# A helical minibinder on an acidic surface

A phenylalanine set among glutamates marked the binding site on a transcription elongation factor from a Saprospirales bacterium. A 90-residue minibinder lay across this surface and the neighboring loops. All structures and binding effects described here were computed, and only experiments could confirm them.

Target sequence: MKRNPKKEIFDACVKRQEELIDNFTNEIETVEKEMNDRDNMPSQTDHNPAAEQLAMYNELKKELEFLKYEMRVLEELDIEKEYTEVAPGAVVVTDKRTFFVCVSIEEVGISGDKKVFGLSTEAPIYASMKGKKKGEDFQFRSYHYKVLDVY

Starting binder sequence: NDDDDFLEFLREIKLEIILKNFEEKMEELEEEYEEEKEELMERLEEVEDDEEGIEEVIEEIFAANTSYKTMMSAAFSLAKLRMKRVNFDV

A model of the two together, with the target as the first chain:
């Protein structure tokens, strides 16, 4: 079985996380501008959207701070370290999906028409795979996984 | 086995809650927008021959629509992120 370099997987995950951070940053700026524009326009109605806009702004800021925290977790990984068992920083190849243990990242495409998921150590499925080695099995919910490789 | 069924049940509940909260937010935003738009359409009738008044009401209609679209986009982005975090595709 030919491995994708961990650097390639890491770079794809970082890129996806950067895109998400950029998207939320832009959304926050758009909401902030809308809040300021509505404050400066004399209302011709009794409608007052200020509380709703502020609540949305605060929710977006909270999520952005968490996304930035996740980026720091990614940046602190030692991608040069090779693993023989499932641990933070390991790539876990299974018969169903390939995981990179870092933070929660939606499916990313990598070379060879392959796909990888970022997996947080706080995800429930991680507890089922933690410490597993090549050739071992784990079960999560109704699904059975065979660990084909760990690196 | 009973533990696996229980975990899948919990996942489904979490996704349903996120979806329900998003749908409730959409309804709130739409209702607020339709109320503001209705009031503005009534004011548009009141300012019939006042060109500056007409322009001001039209600007308010565009602002209301822009605010609605902005909040809907943000609500969708939040829901999508939260569903991702329930996250693992099994």
């Amino acid at each position: 079985m030919k491995r994708n370099p961990k650097k390639e997987i890491f770079d794809a995950c970082v890129k996806r996380q950067e895109e998400l951070i950029d998207n939320f940053t832009n959304e926050i700026e758009t909401v902030e501008k809308e809040m300021n524009d509505r404050d400066n326009m004399p209302s011709q109605t009794d409608h007052n959207p200020a509380a709703e806009q502020l609540a949305m702004y605060n929710e977006l800021k909270k999520e952005l701070e968490f996304l930035k925290y996740e980026m720091r977790v990614l940046e602190e990984l030692d991608i040069e370290k090779e693993y023989t068992e499932v641990a933070p920083g390991a790539v876990v190849v299974t018969d169903k999906r390939t995981f990179f243990v870092c933070v929660s990242i939606e499916e990313v495409g990598i070379s060879g028409d392959k796909k990888v998921f970022g997996l947080s150590t706080e995800a429930p499925i991680y507890a089922s795979m933690k410490g597993k080695k090549k050739g071992e099995d784990f079960q999560f919910r109704s699904y059975h996984y065979k660990v084909l490789d760990v690196y | 086995n009973d533990d696996d069924d229980f975990l899948e049940f919990l996942r489904e509940i979490k996704l349903e809650i996120i979806l329900k909260n998003f749908e409730e937010k959409m309804e709130e935003l739409e209702e607020e927008y339709e109320e503001e738009k209705e009031e503005l359409m009534e004011r548009l009738e009141e300012v019939e021959d006042d060109e500056e008044g007409i322009e001001e009401v039209i600007e308010e209609i565009f602002a209301a629509n822009t605010s609605y679209k902005t909040m809907m986009s943000a609500a969708f982005s939040l829901a999508k992120l939260r569903m991702k975090r329930v996250n693992f595709d099994v």

The binder's second helix followed the target helices bearing Phe24 and Met56, while its first helix reached the target loops around His47 and Arg141. Each candidate carried edits to the parent, the best binder so far, and was compared with it.

## The central helices and the adjoining loop

Thr70His, midway along the second helix, left predicted affinity about the same and was not kept. Threonine had touched target Thr30 and Val31; histidine exchanged the Val31 contact for a hydrogen bond to target Glu34, apparently an even trade.

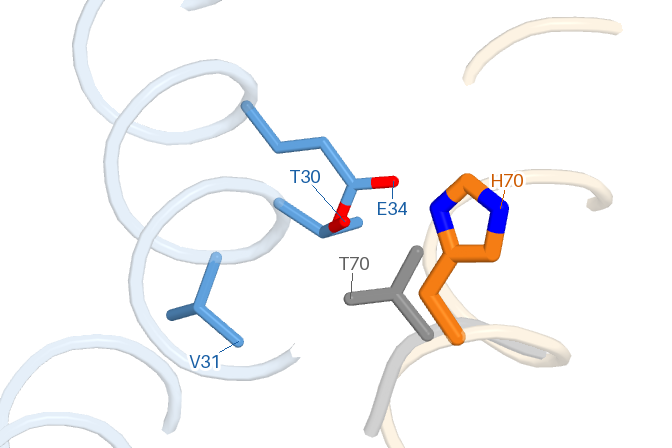
Thr70His is shown with the old side chain gray, the new one orange, and target Thr30, Val31 and Glu34 blue. Only one of the repeated predictions is pictured each time, with dashes for its possible hydrogen bonds; the description keeps to bonds found in a majority of the models.

Ser67Phe, Arg85Val and Asn87Gln, all in the second helix, weakened predicted binding. Phenylalanine lay against target Arg38, Pro49 and Gln53 but sacrificed serine's hydrogen bonds to Glu34 and Gln53. Valine lost the salt bridge to target Glu63, and glutamine only grazed the surface. Either polar loss could have mattered.

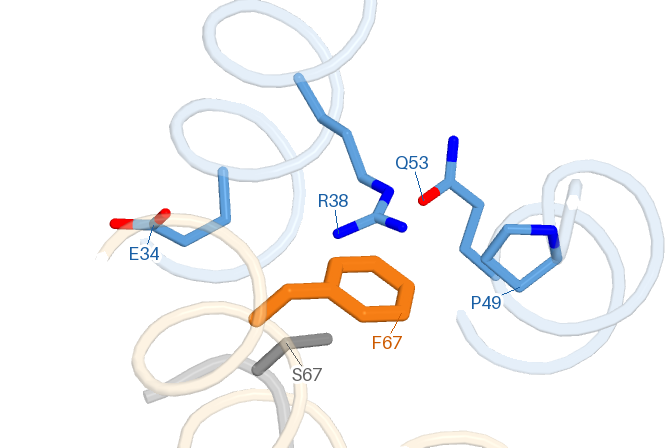
Ser67Phe is shown with target Glu34, Arg38, Pro49 and Gln53.

Glu32Ser, in the first helix, increased predicted affinity and entered the parent. Glutamate had rested on target His47, close to the negative charge of target Glu52. Serine made little contact, so relief of repulsion was a plausible explanation.

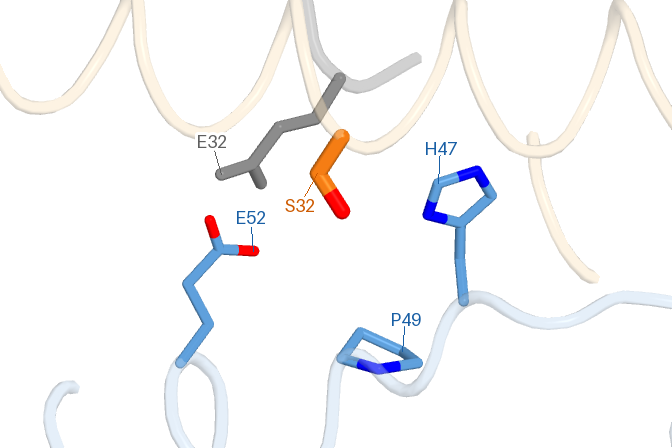
Glu32Ser is shown beside target His47, Pro49 and Glu52.

Ser67Ile was expected to hurt binding and was set aside. Hydrogen bonds to target Glu34 and Arg38 gave way to packing against target Glu34, Met35 and Gln53. In this parent, the added hydrocarbon seemingly did not repay the loss of the hydroxyl.

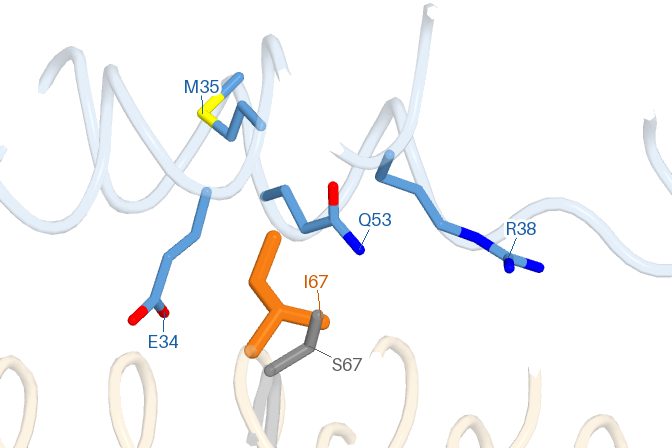
Ser67Ile appears among target Glu34, Met35, Arg38 and Gln53.

## The aromatic patch and the opposite flank

With Ser77Met and Leu81His, farther along the second helix, predicted binding was stronger, and both edits were carried forward. Methionine reached target Asn23, Phe24 and Glu27, where serine had scarcely made contact. Histidine preserved leucine's packing on target Phe24 and Glu63 while adding a hydrogen bond to the latter. Fuller packing, the new bond or both may have helped.

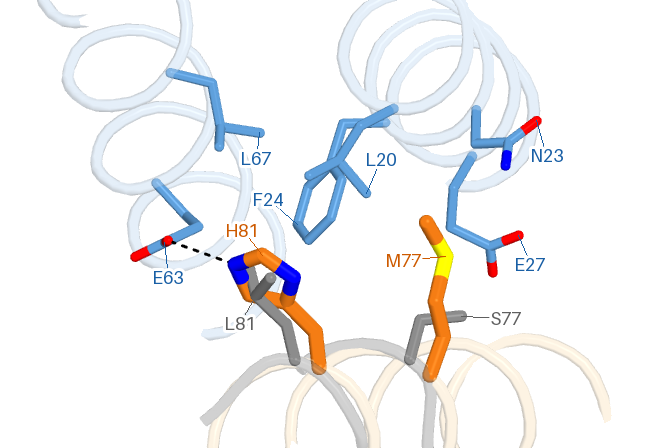
Ser77Met and Leu81His appear with target Asn23, Phe24, Glu27 and Glu63.

Leu29Lys and Leu40Phe were predicted to diminish binding greatly. These first-helix leucines had rested against target Glu52 and Thr45, respectively. The candidate could not be placed reliably on the target, so no new contacts could explain the loss.

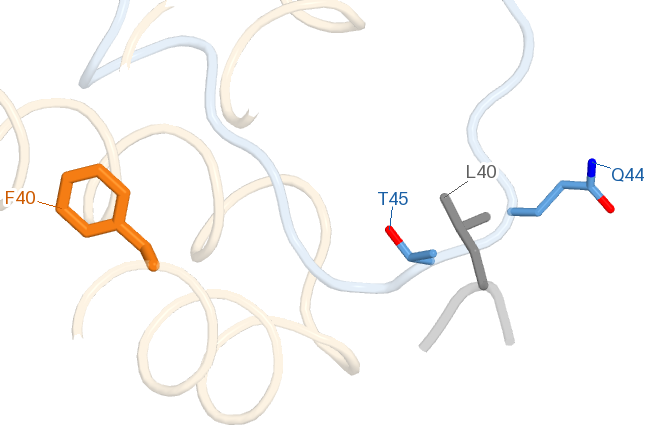
Leu40Phe is laid onto the parent's pose beside target Gln44 and Thr45.

Ser32Thr, Thr70Arg and His81Lys gave much lower predicted affinity. The new threonine retained a hydrogen bond to target Glu52 but none to target His47. Arginine formed a salt bridge with target Glu34, which lost its bonds to binder Ser67, and lysine gave up histidine's bond to target Glu63. Disrupted hydrogen bonding may have outweighed the complementary charge.

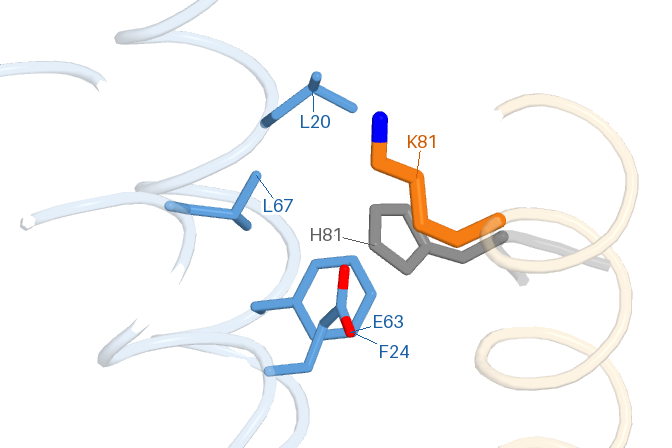
His81Lys is shown with target Leu20, Phe24, Glu63 and Leu67.

## The middle of the second helix

Ala63Leu, Ser67Ile and Met71Leu were predicted to boost binding, and this candidate became the parent. Binder Leu63 extended alanine's contact with target Met41 to Asp37 and Arg38. Binder Ile67 traded hydrogen bonds for packing on target Arg38, Pro49 and Gln53. Binder Leu71 left target Val31 and Glu34 for Glu52, keeping Gln53 and Met56.

Because Ser67Ile alone had been unfavorable in an earlier parent, its neighbors may have accommodated it or offset its cost. Target Glu34 also found a new hydrogen-bond partner in binder Thr70.

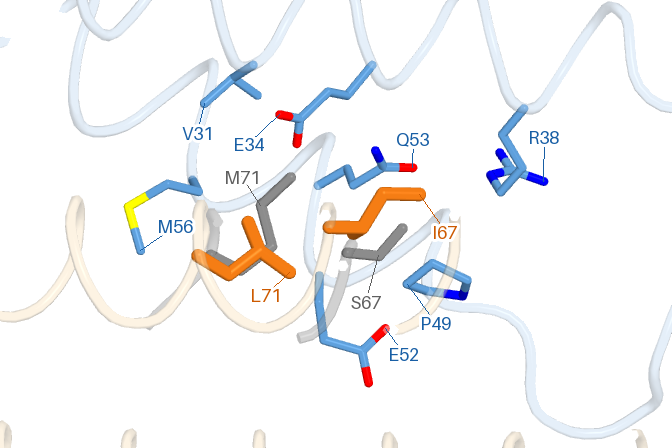
Ser67Ile and Met71Leu appear with target Glu34, Arg38, Pro49, Glu52, Gln53 and Met56.

Arg43Tyr, Thr66Lys and Ala74Gly made no appreciable difference to predicted binding and were dropped. In the first helix, tyrosine shifted a hydrogen bond from target Ser43 to Gln44. Lysine touched target Glu34 but approached the like charge of Lys33. Glycine kept the backbone bond to target Glu27 while losing alanine's packing. Gains and losses may have cancelled.

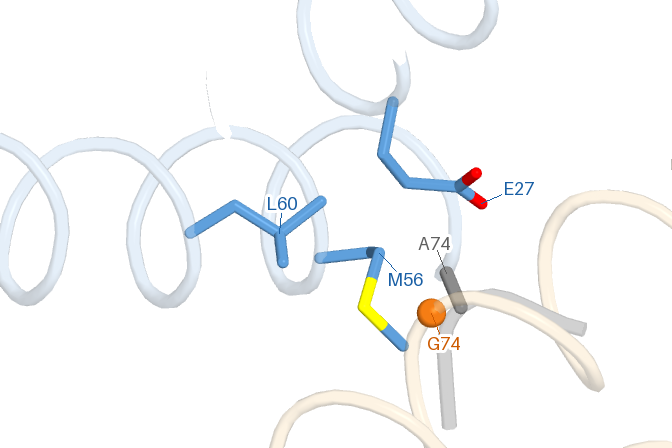
Ala74Gly is shown opposite target Glu27, Met56 and Leu60.

## The loops at the rim

After Leu7Tyr, early in the first helix, predicted affinity was essentially unchanged, so leucine stayed. Tyrosine leaned on target Arg141 instead of Pro124 and Phe140, and binder Glu8 lost its salt bridge to that arginine. This edge seemed to tolerate either arrangement.

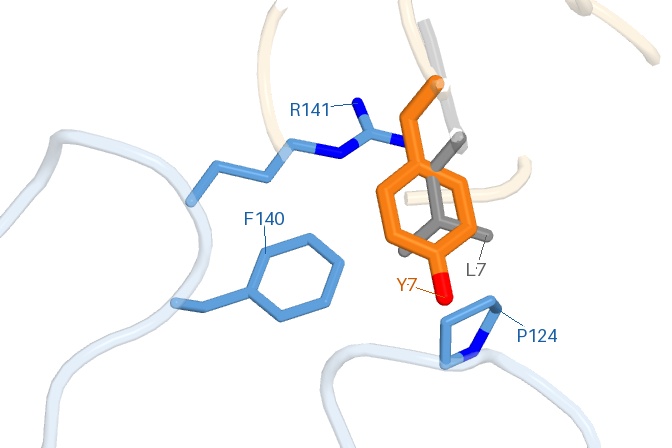
Leu7Tyr appears beside target Pro124, Phe140 and Arg141.

Asp3Glu and Glu60Gln were predicted to be neutral and were not adopted. Neither acid at binder position 3 held a steady contact. In the second helix, glutamine stayed against target Met41 but lost the hydrogen bond to Ser43, suggesting that this bond contributed little.

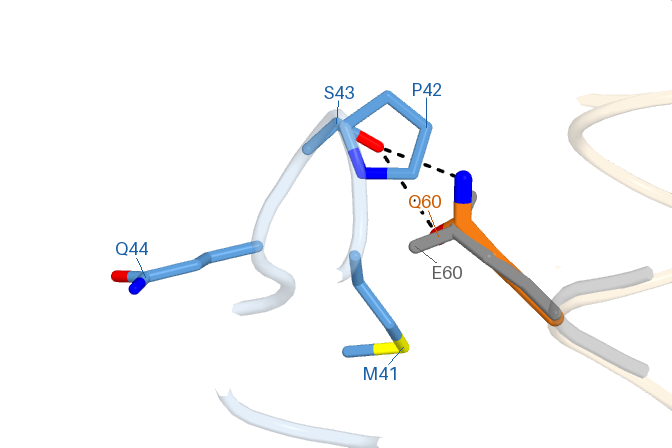
Glu60Gln is shown with target Met41, Pro42, Ser43 and Gln44.

## Along the helical face

With Leu71Phe, Lys84Leu and Phe88Trp, predicted affinity decreased sharply. Binder Phe71 reached target Val31 and Met35 but left Glu52. Near the end of the same helix, leucine forfeited lysine's salt bridge to target Glu106, although it also removed a like charge near target Arg16. Tryptophan touched only target Glu106, losing Ser104 and Ile105. Crowding at the center or a looser helix end could have been responsible.

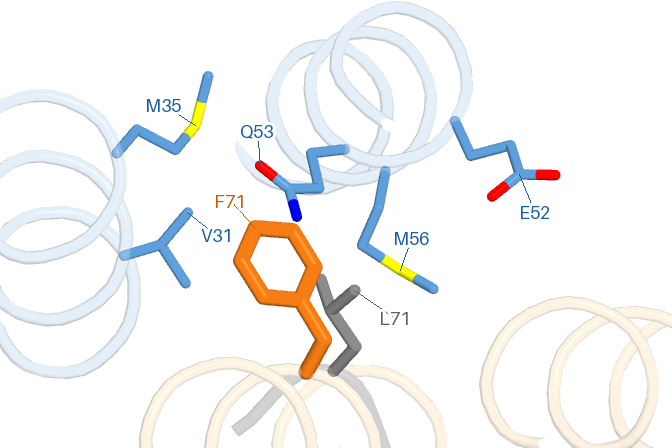
Leu71Phe is shown among target Val31, Met35, Glu52, Gln53 and Met56.

Thr66His and Ala74Trp made predicted binding far weaker. Histidine formed a hydrogen bond to target Glu34, which threonine had only brushed. Tryptophan spread beyond alanine's partners, target Glu27 and Met56, to Thr30, Val31 and Leu60. These added contacts did not explain the loss, but the large ring may have shifted the binder, whose distant Leu7 parted from target Phe140.

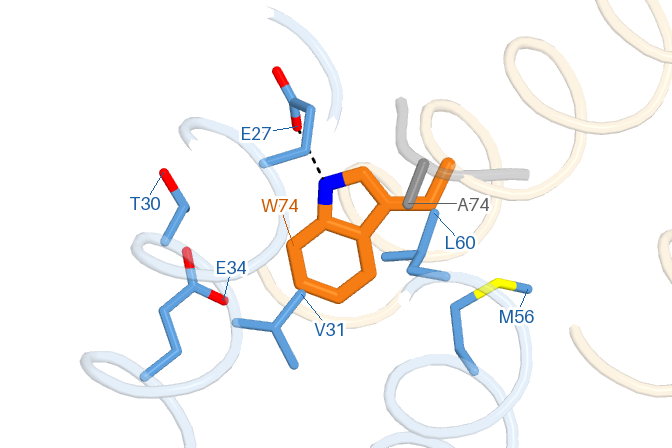
Ala74Trp appears with target Glu27, Thr30, Val31, Met56 and Leu60.

Glu35Gln, Glu36Gln and Arg85Lys kept predicted affinity roughly level, and the parent was retained. In the first helix, Gln35 still rested on target His47, while Gln36 made only slight contact. Lysine preserved arginine's salt bridge with target Glu70 and added a bond to the backbone of target Ser104, suggesting that either positive side chain would serve.

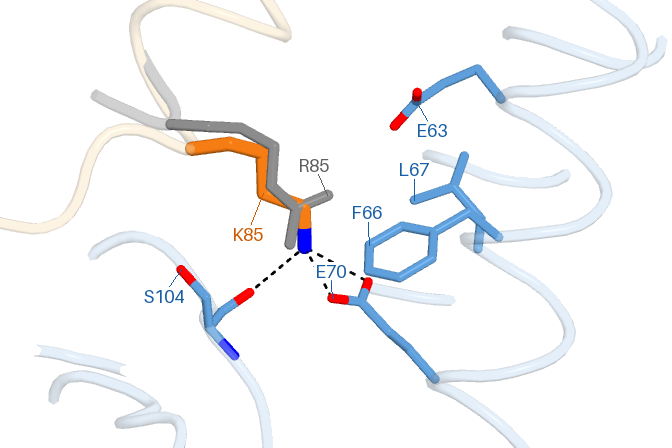
Arg85Lys is shown with target Glu63, Phe66, Glu70 and Ser104.

Glu8Val, Leu63Phe and Ile67Met were expected to hurt binding severely. Valine abolished the first helix's salt bridge to target Arg141. Phenylalanine added target Glu34 to leucine's contacts, and methionine moved from target Arg38 and Pro49 toward Glu34 and Met35. Since the same bridge had vanished harmlessly with Leu7Tyr, a poorer fit in the second helix was plausible, though untested on its own.

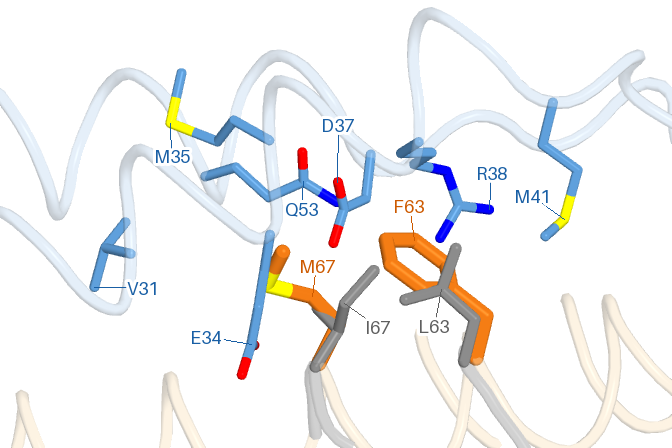
Leu63Phe and Ile67Met appear with target Glu34, Met35, Asp37, Arg38, Met41 and Gln53.

## The first helix and the tail

Glu28Arg had little effect on predicted binding and was not kept. Neither side chain held a steady target contact from this first-helix position. A salt bridge appeared between binder Lys25 and target Glu59, without evident benefit.

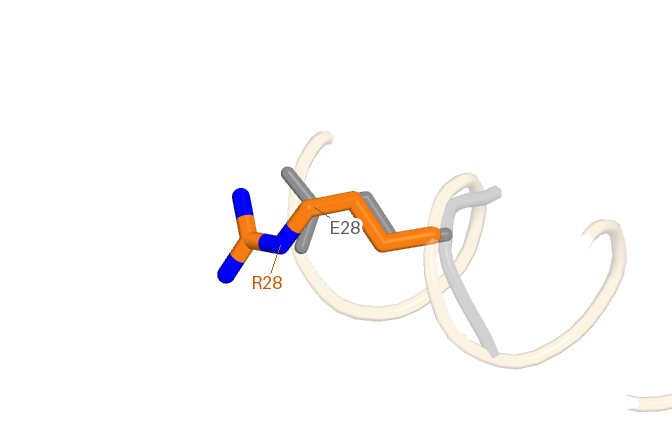
Glu28Arg is shown with no target residue close enough to be drawn.

Val90Leu, at the binder's C terminus, left predicted affinity much as it was, so valine remained. Both side chains only skimmed the surface around target Ile125 and Phe140, probably too loosely for an extra carbon to matter.

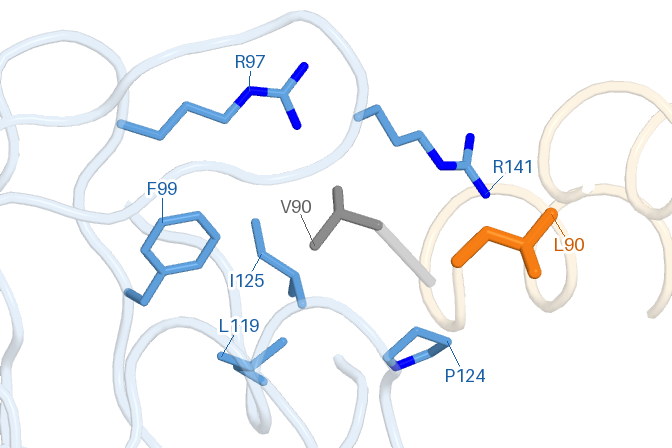
Val90Leu appears near target Arg97, Pro124, Ile125 and Arg141.

## The whole interface

The best design combined Glu32Ser, Ala63Leu, Ser67Ile, Met71Leu, Ser77Met and Leu81His. Its predicted binding was far stronger than the starting binder's, and its interface was modelled with confidence.

Final binder sequence: NDDDDFLEFLREIKLEIILKNFEEKMEELEESYEEEKEELMERLEEVEDDEEGIEEVIEEIFLANTIYKTLMSAAFMLAKHRMKRVNFDV

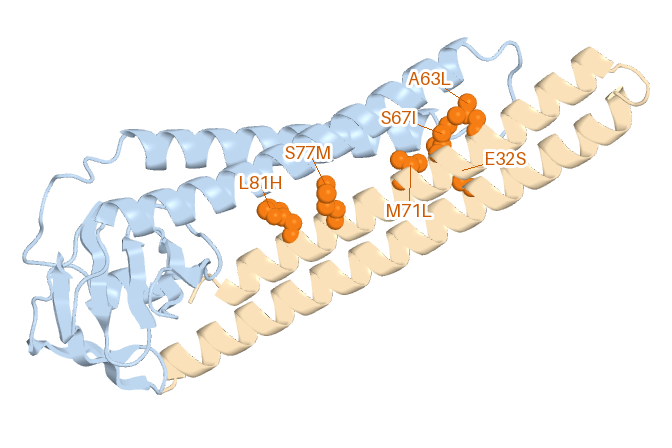
The final complex is shown with the target pale blue, the binder pale orange and the changed side chains as orange spheres.

The predictions favored a second helix carrying much of the interface on medium-sized nonpolar side chains. Binder Leu63, Ile67 and Leu71 were favored as a set around target Arg38, Met41, Gln53 and Met56. Binder Met77 and His81 together covered target Phe24, with histidine also bonding to target Glu63. Between these groups, a compact hydrogen-bond donor at binder position 70 and a small residue at 74 suited target Glu34 and Glu27. In the first helix, the clearest preference was for a small neutral serine at position 32 over an acid facing target Glu52.

The predictions disfavored candidates with large aromatics at binder positions 63, 67, 71 or 74, and the one replacing both Leu29 and Leu40, although each of these edits came with others. Adding positive charge opposite the target's glutamates was not enough, and Ile67 was unfavorable when introduced alone. Overall, they favored closely fitted packing at the center, with hydrogen-bond partners for nearby acids, over sheer bulk.